# Recognition of a Chemosensory Protein by a Helical Minibinder

The surface covered by this 91-residue minibinder was a largely helical face of a chemosensory protein from Braconidae. It combined aliphatic and aromatic side chains with several aspartates, and was bordered by a short loop and the charged C-terminal tail.

Target sequence: MKYYGVIVIGIVFAAVSCEELYSDKYDVLNVEEVLAHDELRDTYYNCFMDRGPCAEDADYWKGNFPEAVVTNCRKCTEWQKVAFDKIADWYSSHQPDNWNSLIDKMLQEAKARNIEDRK

Starting binder sequence: SDEEEMRRLREELIRLYRRYEENPGEAEEIAREIKEILPRIIPVAERMAAEGNERAKKILEKKELIEEAIEKYGPENFKFLLLYLISLLQI

Structure prediction before any mutation:
Amino acid sequence: MKYYGVIVIGIVFAAVSCEELYSDKYDVLNVEEVLAHDELRDTYYNCFMDRGPCAEDADYWKGNFPEAVVTNCRKCTEWQKVAFDKIADWYSSHQPDNWNSLIDKMLQEAKARNIEDRK
Amino acid sequence: SDEEEMRRLREELIRLYRRYEENPGEAEEIAREIKEILPRIIPVAERMAAEGNERAKKILEKKELIEEAIEKYGPENFKFLLLYLISLLQI
Repeated sequence: MKYYGVIVIGIVFAAVSCEELYSDKYDVLNVEEVLAHDELRDTYYNCFMDRGPCAEDADYWKGNFPEAVVTNCRKCTEWQKVAFDKIADWYSSHQPDNWNSLIDKMLQEAKARNIEDRK
Repeated sequence: SDEEEMRRLREELIRLYRRYEENPGEAEEIAREIKEILPRIIPVAERMAAEGNERAKKILEKKELIEEAIEKYGPENFKFLLLYLISLLQI
């Protein structure tokens, strides 16, 4: 009983501690600079909306963003959490219709991919 | 008026968003409060849409998507949804 209790507690703690985060390979982008320049910002937005070409970093984040939206960025690095907060705050304040369109698309994609916060 | 009621509901959501920003550890309680606000939005939007309000018609078009997202993703996952709702309810 004592032996099994210790093993069970250790196993559960280790499993919770091992959640894999998204890659930090692109955690170098100057998000504030992108948001400040209309053409560059719109290039990233158009990539996410399937209205234009995607740079390598945007393509990577675009693949993860639907899951990030519906899980409150649970798998995001701390840099990514801060970056996505800045992006969300900027769009919801300055271009609310574009924010709504983006989140609409992300929710539809999460549904189509059957992404859910299992349990 | 229904328009004023919708603005008050939006202000409640903004207050919850501010509280989440300041206290991320309260996410579950905030999500429960959001779930209590959502049913109040629908009847107001239905009345406004019946009077020809185009924004209210958009809100109703997203009803099922919003309800599915809340049901599927649980209370701790509402930050982006909350900003989405605040933007959607903009008069």

All structures and changes in binding described here came from computation, not measurement. A script chose the substitutions, building each candidate on the template, the best design up to that point, against which it was then judged. Target residues are labelled as such, and all others belong to the binder.

## 1. Y73->L

Y73->L, in helix 3, left the ranking about level, and the template was kept. Tyrosine had rested against target V70, I115 and E116 and hydrogen-bonded to the target I115 backbone, whereas leucine only grazed target N72. Those contacts appeared dispensable in the starting design.

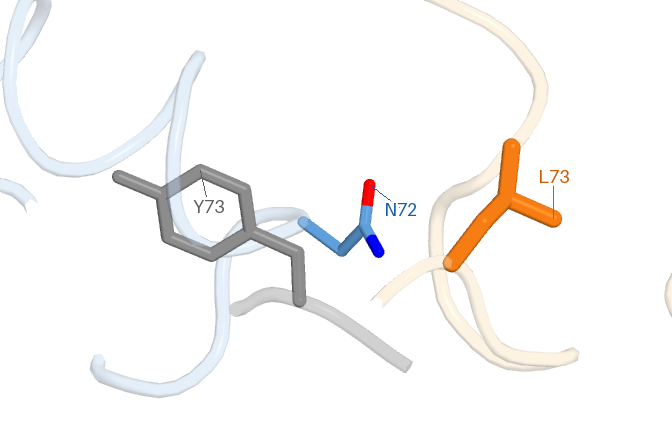
Y73->L near target N72, with the old binder overlaid on the new pose, the old side chain gray, the new one orange and the target blue. Here and below, any dashes link polar atoms that lie close in one sampled model; the text counts only contacts that most of the models share.

## 2. L83->Q

Predicted affinity hardly moved with L83->Q in helix 4, which was not adopted. Leucine's packing against target A88, S92 and W99 gave way to glancing contacts. A new salt bridge between E76 and target K119 may have compensated.

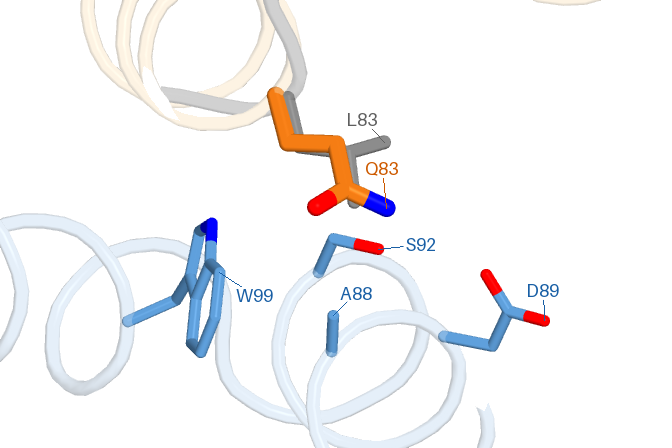
L83->Q beside target A88, D89, S92 and W99.

## 3. L83->F

L83->F was predicted to impair binding. The complex could not be modelled reliably, so it is only an inference that the rigid ring was too bulky for the space beside target A88, S92 and W99.

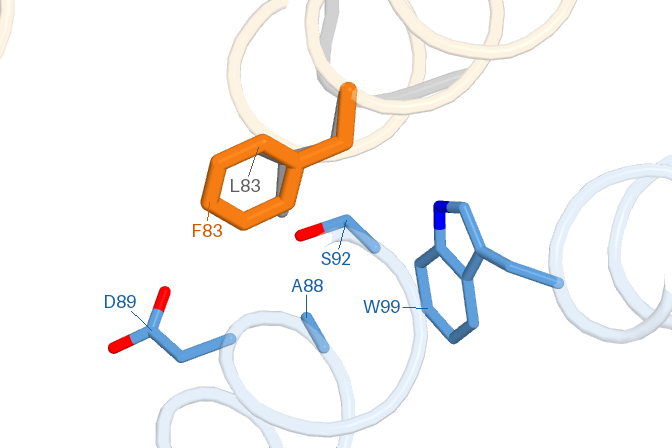
L83->F with target A88, D89, S92 and W99.

## 4. E21->A + Y73->F + E76->D

E21->A + Y73->F + E76->D ranked alongside the template and did not replace it. Alanine removed a helix 1 negative charge near target D89, phenylalanine kept none of tyrosine's contacts, and loop residue D76 brushed target V70, T71 and N72. Reduced repulsion and lost packing may have cancelled out.

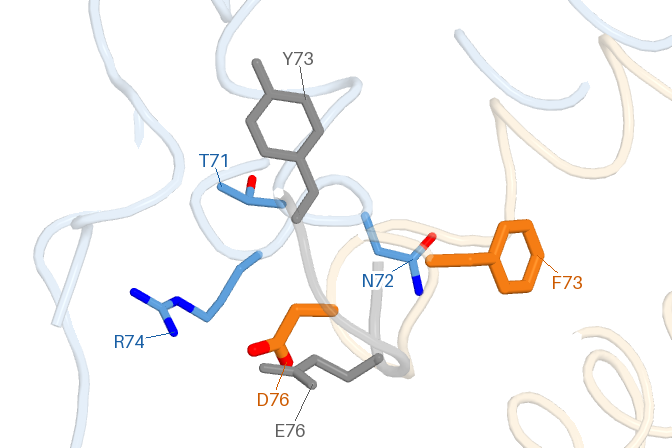
Y73->F + E76->D near target T71, N72 and R74, with the old binder overlaid on the new pose.

## 5. F80->Y

F80->Y, in helix 4, was predicted to boost binding greatly, and this candidate became the template. Phenylalanine had lain against target A68, V69, F84, A88 and W99. Tyrosine lay against target N72, F84 and A88 and formed a hydrogen bond to target D85. The added hydroxyl probably suited a site where nonpolar surface adjoined a carboxylate, letting one side chain satisfy both.

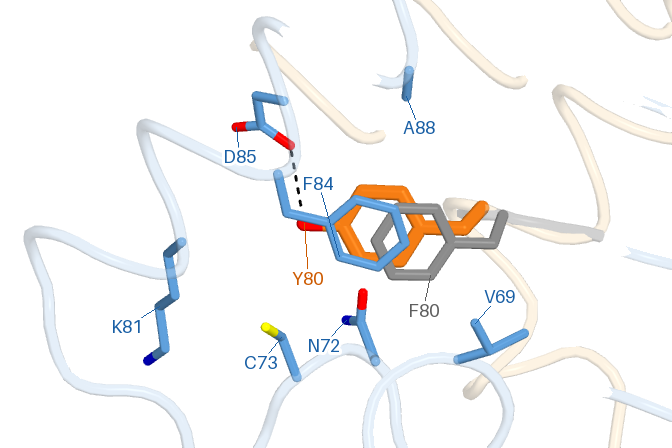
F80->Y among target V69, N72, F84, D85 and A88.

## 6. L81->A

With L81->A in helix 4, predicted affinity fell. Leucine had reached target L107, but alanine only skimmed target I103. New packing by Y73 and Y80 apparently did not make up for the lost hydrophobic contact.

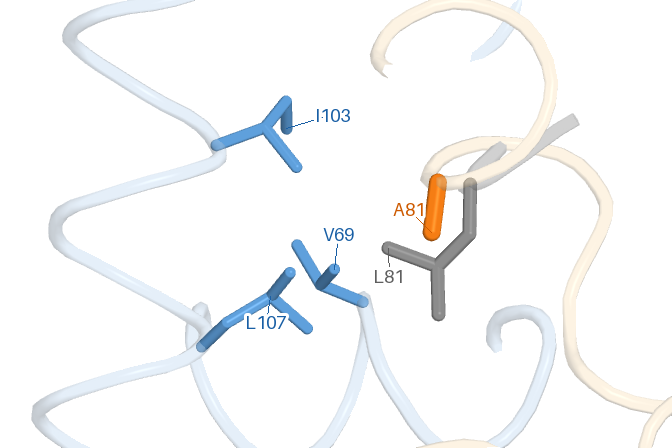
L81->A near target V69, I103 and L107.

## 7. E61->R + K72->I + Y84->W

E61->R + K72->I + Y84->W was inferior by the score. In helix 3, position 61 had no lasting target contact in either form, while isoleucine forfeited lysine's hydrogen bonds to target N114 and the target I115 backbone. In helix 4, tryptophan exchanged packing against target D104 for target L107 and hydrogen-bonded to the target N100 backbone. No single substitution could be blamed.

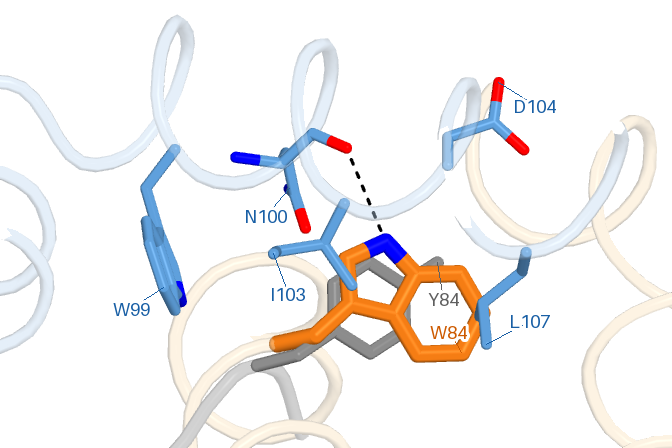
Y84->W with target N100, I103, D104 and L107.

## 8. K62->V + Y84->W + L88->I + Q90->F

K62->V + Y84->W + L88->I + Q90->F ranked far lower and yielded no trustworthy bound structure. Valine could not have preserved the salt bridge from K62, in helix 3, to target D104. That was one plausible cost, although the substitutions near the binder's C-terminus may also have mattered.

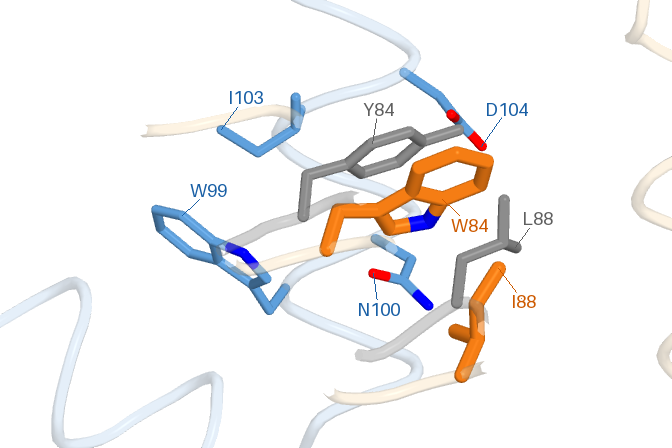
Y84->W + L88->I beside target W99, N100, I103 and D104, with the candidate overlaid on the earlier design's pose.

## 9. E68->Q + Y73->G + Q90->V

Predicted affinity fell steeply with E68->Q + Y73->G + Q90->V, and the binder's placement became uncertain. Glutamine lacked the charge that had paired E68 with target K111. Glycine removed the ring beside target V70 and D117 and may have loosened helix 3. Q90 had only brushed target P96.

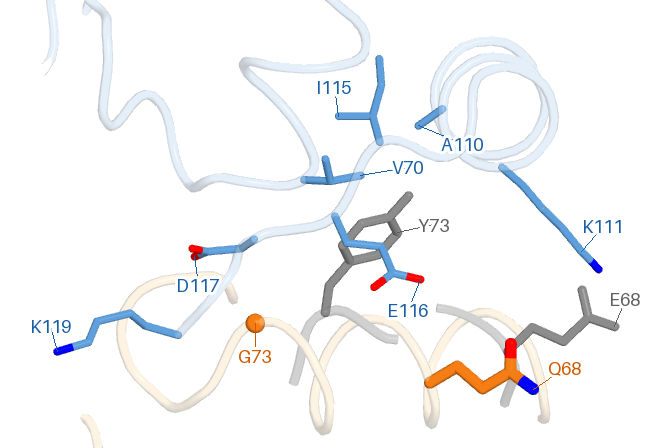
E68->Q + Y73->G near target V70, K111, I115 and D117.

## 10. Y20->H + Y73->M + S87->K

Y20->H + Y73->M + S87->K was predicted to diminish binding severely, and no dependable pose emerged. Y20 had lightly touched target N72, and Y73 had hydrogen-bonded to the target's tail. S87 had sat in helix 4 close to target S92, P96, W99 and N100, where a long, charged lysine may have lacked room.

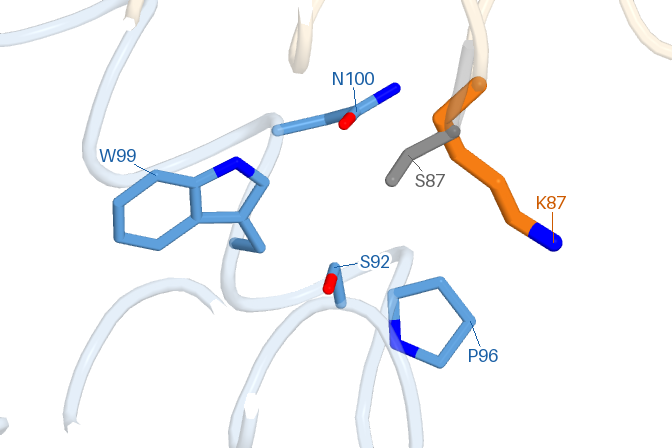
S87->K among target S92, P96, W99 and N100.

## 11. Y84->Q

Y84->Q was far inferior by the score. Glutamine still met target N100 and I103 and added a hydrogen bond to the target backbone, but packing against target D104 disappeared, as did the bond from K72 to target N114. A broad aromatic face seemed more valuable here than an extra polar contact.

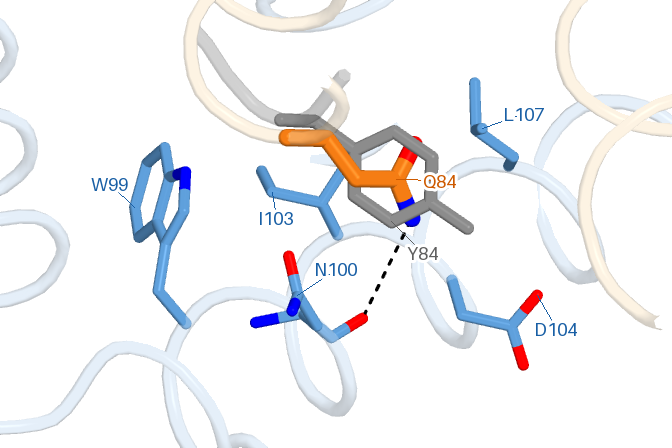
Y84->Q beside target N100, I103 and D104.

## 12. Y17->H + K72->I + Y84->W + L88->H

Y17->H + K72->I + Y84->W + L88->H ranked higher and became the template. W84 covered target N100, I103 and L107, H88 leaned on target N100, and both hydrogen-bonded to target D104. Position 72 traded lysine's hydrogen bonds for one from its own backbone to target R118, while position 17, in helix 1, lost a faint contact with target D89.

Candidate 7 had also carried K72->I + Y84->W, so the outcome depended on the accompanying substitutions. Better hydrogen bonding to target D104 was one possible reason.

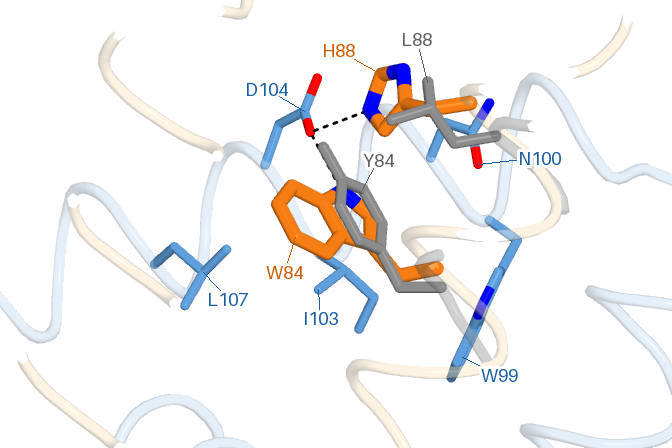
Y84->W + L88->H with target N100, I103, D104 and L107.

## 13. E21->R + P75->V + H88->L

Predicted affinity rose with E21->R + P75->V + H88->L, and all three were carried forward. Where glutamate had faced the like-charged target D89, arginine formed salt bridges with target D85 and D89. Loop position 75 remained without a steady partner, and the restored L88 gave up histidine's bond to target D104, which was evidently not essential. Charge reversal was the likeliest explanation, though it was never tested alone.

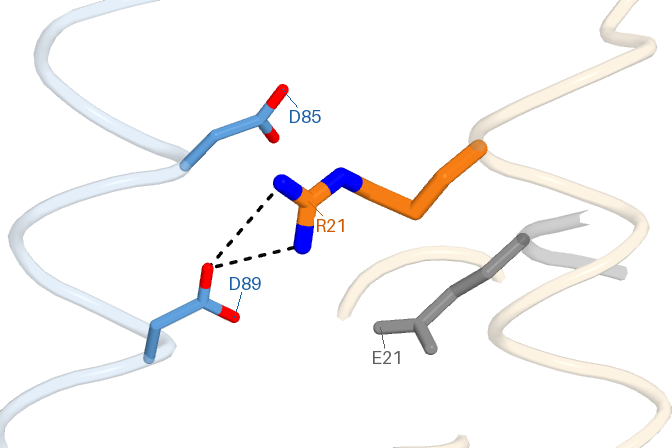
E21->R beside target D85 and D89.

## 14. K58->E + L60->V + Q90->L

K58->E + L60->V + Q90->L was predicted to diminish binding. L90, at the binder's tail, settled against target P96 more closely than glutamine had, while neither helix 3 position engaged the target before or after. The contacts did not explain the decline.

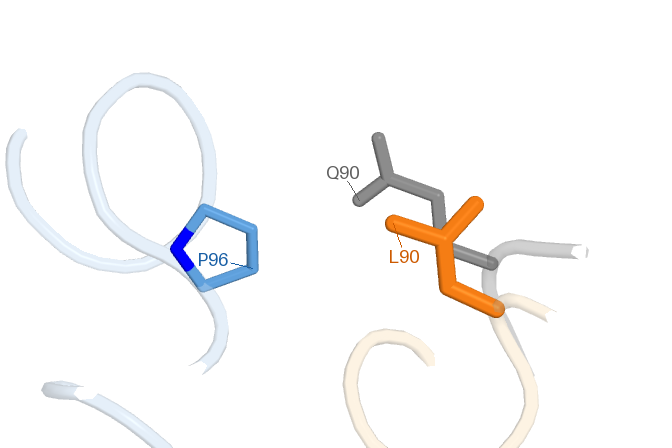
Q90->L beside target P96.

## 15. R15->A + K58->E + E61->R

R15->A + K58->E + E61->R ranked lower. None of these positions in helices 1 and 3 held a persistent target contact in either form, and Y73 even gained packing against target L107. K58->E and E61->R had each appeared in an earlier inferior candidate, but the interface offered no reason.

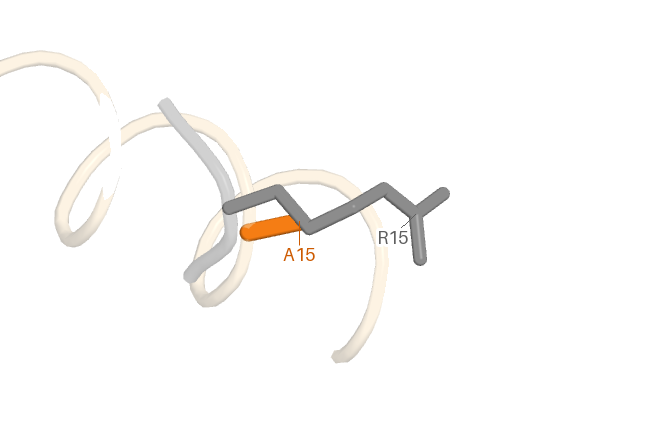
R15->A, with no target residue near enough to be drawn.

## 16. I72->Q + Y73->L + E76->K + L83->F

I72->Q + Y73->L + E76->K + L83->F was predicted to impair binding greatly, leaving no credible docking arrangement. The original residues at 72, 73 and 76 had lain along the target's tail and near target V70 and N72. L83->F had been unfavorable alone on an earlier template and probably contributed.

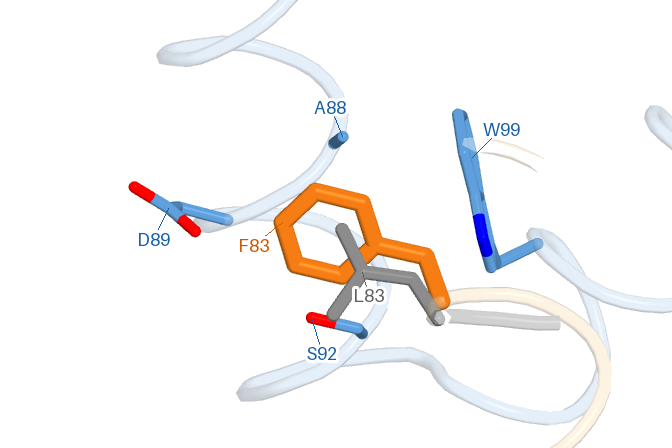
L83->F near target A88, D89, S92 and W99.

## 17. R21->A + E71->M + N77->F + L83->V

A large fall in predicted affinity followed R21->A + E71->M + N77->F + L83->V, and the bound geometry was unresolved. Alanine could not retain arginine's salt bridges, and valine shortened the side chain facing target W99. The E71 backbone and loop residue N77 had both hydrogen-bonded to the target's tail. The separate costs could not be distinguished.

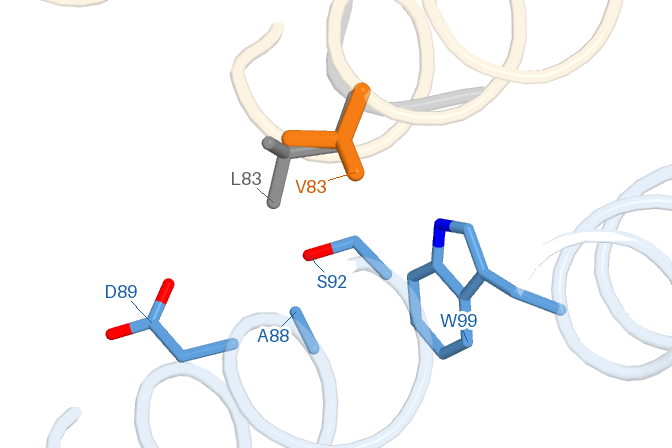
L83->V near target A88, D89, S92 and W99.

## What the target favored

Candidate 13 was the best design, ranking far above the start with a confidently predicted interface. Its net substitutions were Y17->H + E21->R + K72->I + P75->V + F80->Y + Y84->W.

Final binder sequence: SDEEEMRRLREELIRLHRRYRENPGEAEEIAREIKEILPRIIPVAERMAAEGNERAKKILEKKELIEEAIEIYGVENFKYLLLWLISLLQI

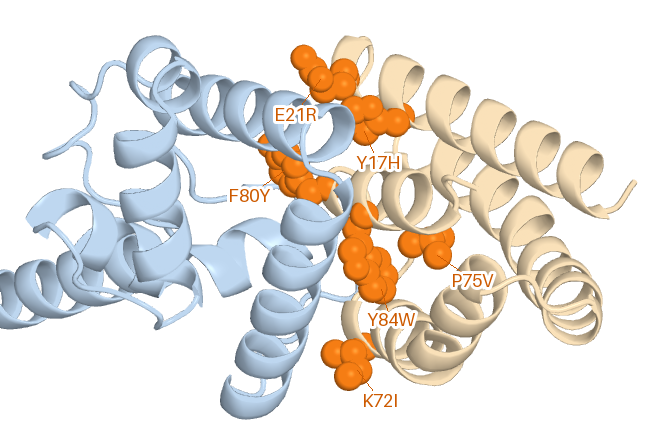
The final complex, with the target pale blue, the binder pale orange and side chains that differ from the start as orange spheres.

The predictions favored an interface centered on helix 4, with aromatic side chains that both packed and donated hydrogen bonds to aspartates. Tyrosine at 80, facing target D85, had the clearest support. Position 84 preferred an aromatic ring to glutamine and ended as a tryptophan bonded to target D104. Leucines at 81 and 83 covered target L107 and W99, respectively.

Around this core, the favored models paired opposite charges: R21 with target D85 and D89, K79 with target D85, K62 with target D104, and E68 with target K111. Y73 and N77 added peripheral contacts, although Y73 was replaceable in the starting design.

The predictions argued directly against alanine at 81, phenylalanine at 83 and glutamine at 84. On the weaker evidence of combined substitutions, they also disfavored glycine at 73, lysine at 87 and loss of the charges at 21, 62 or 68.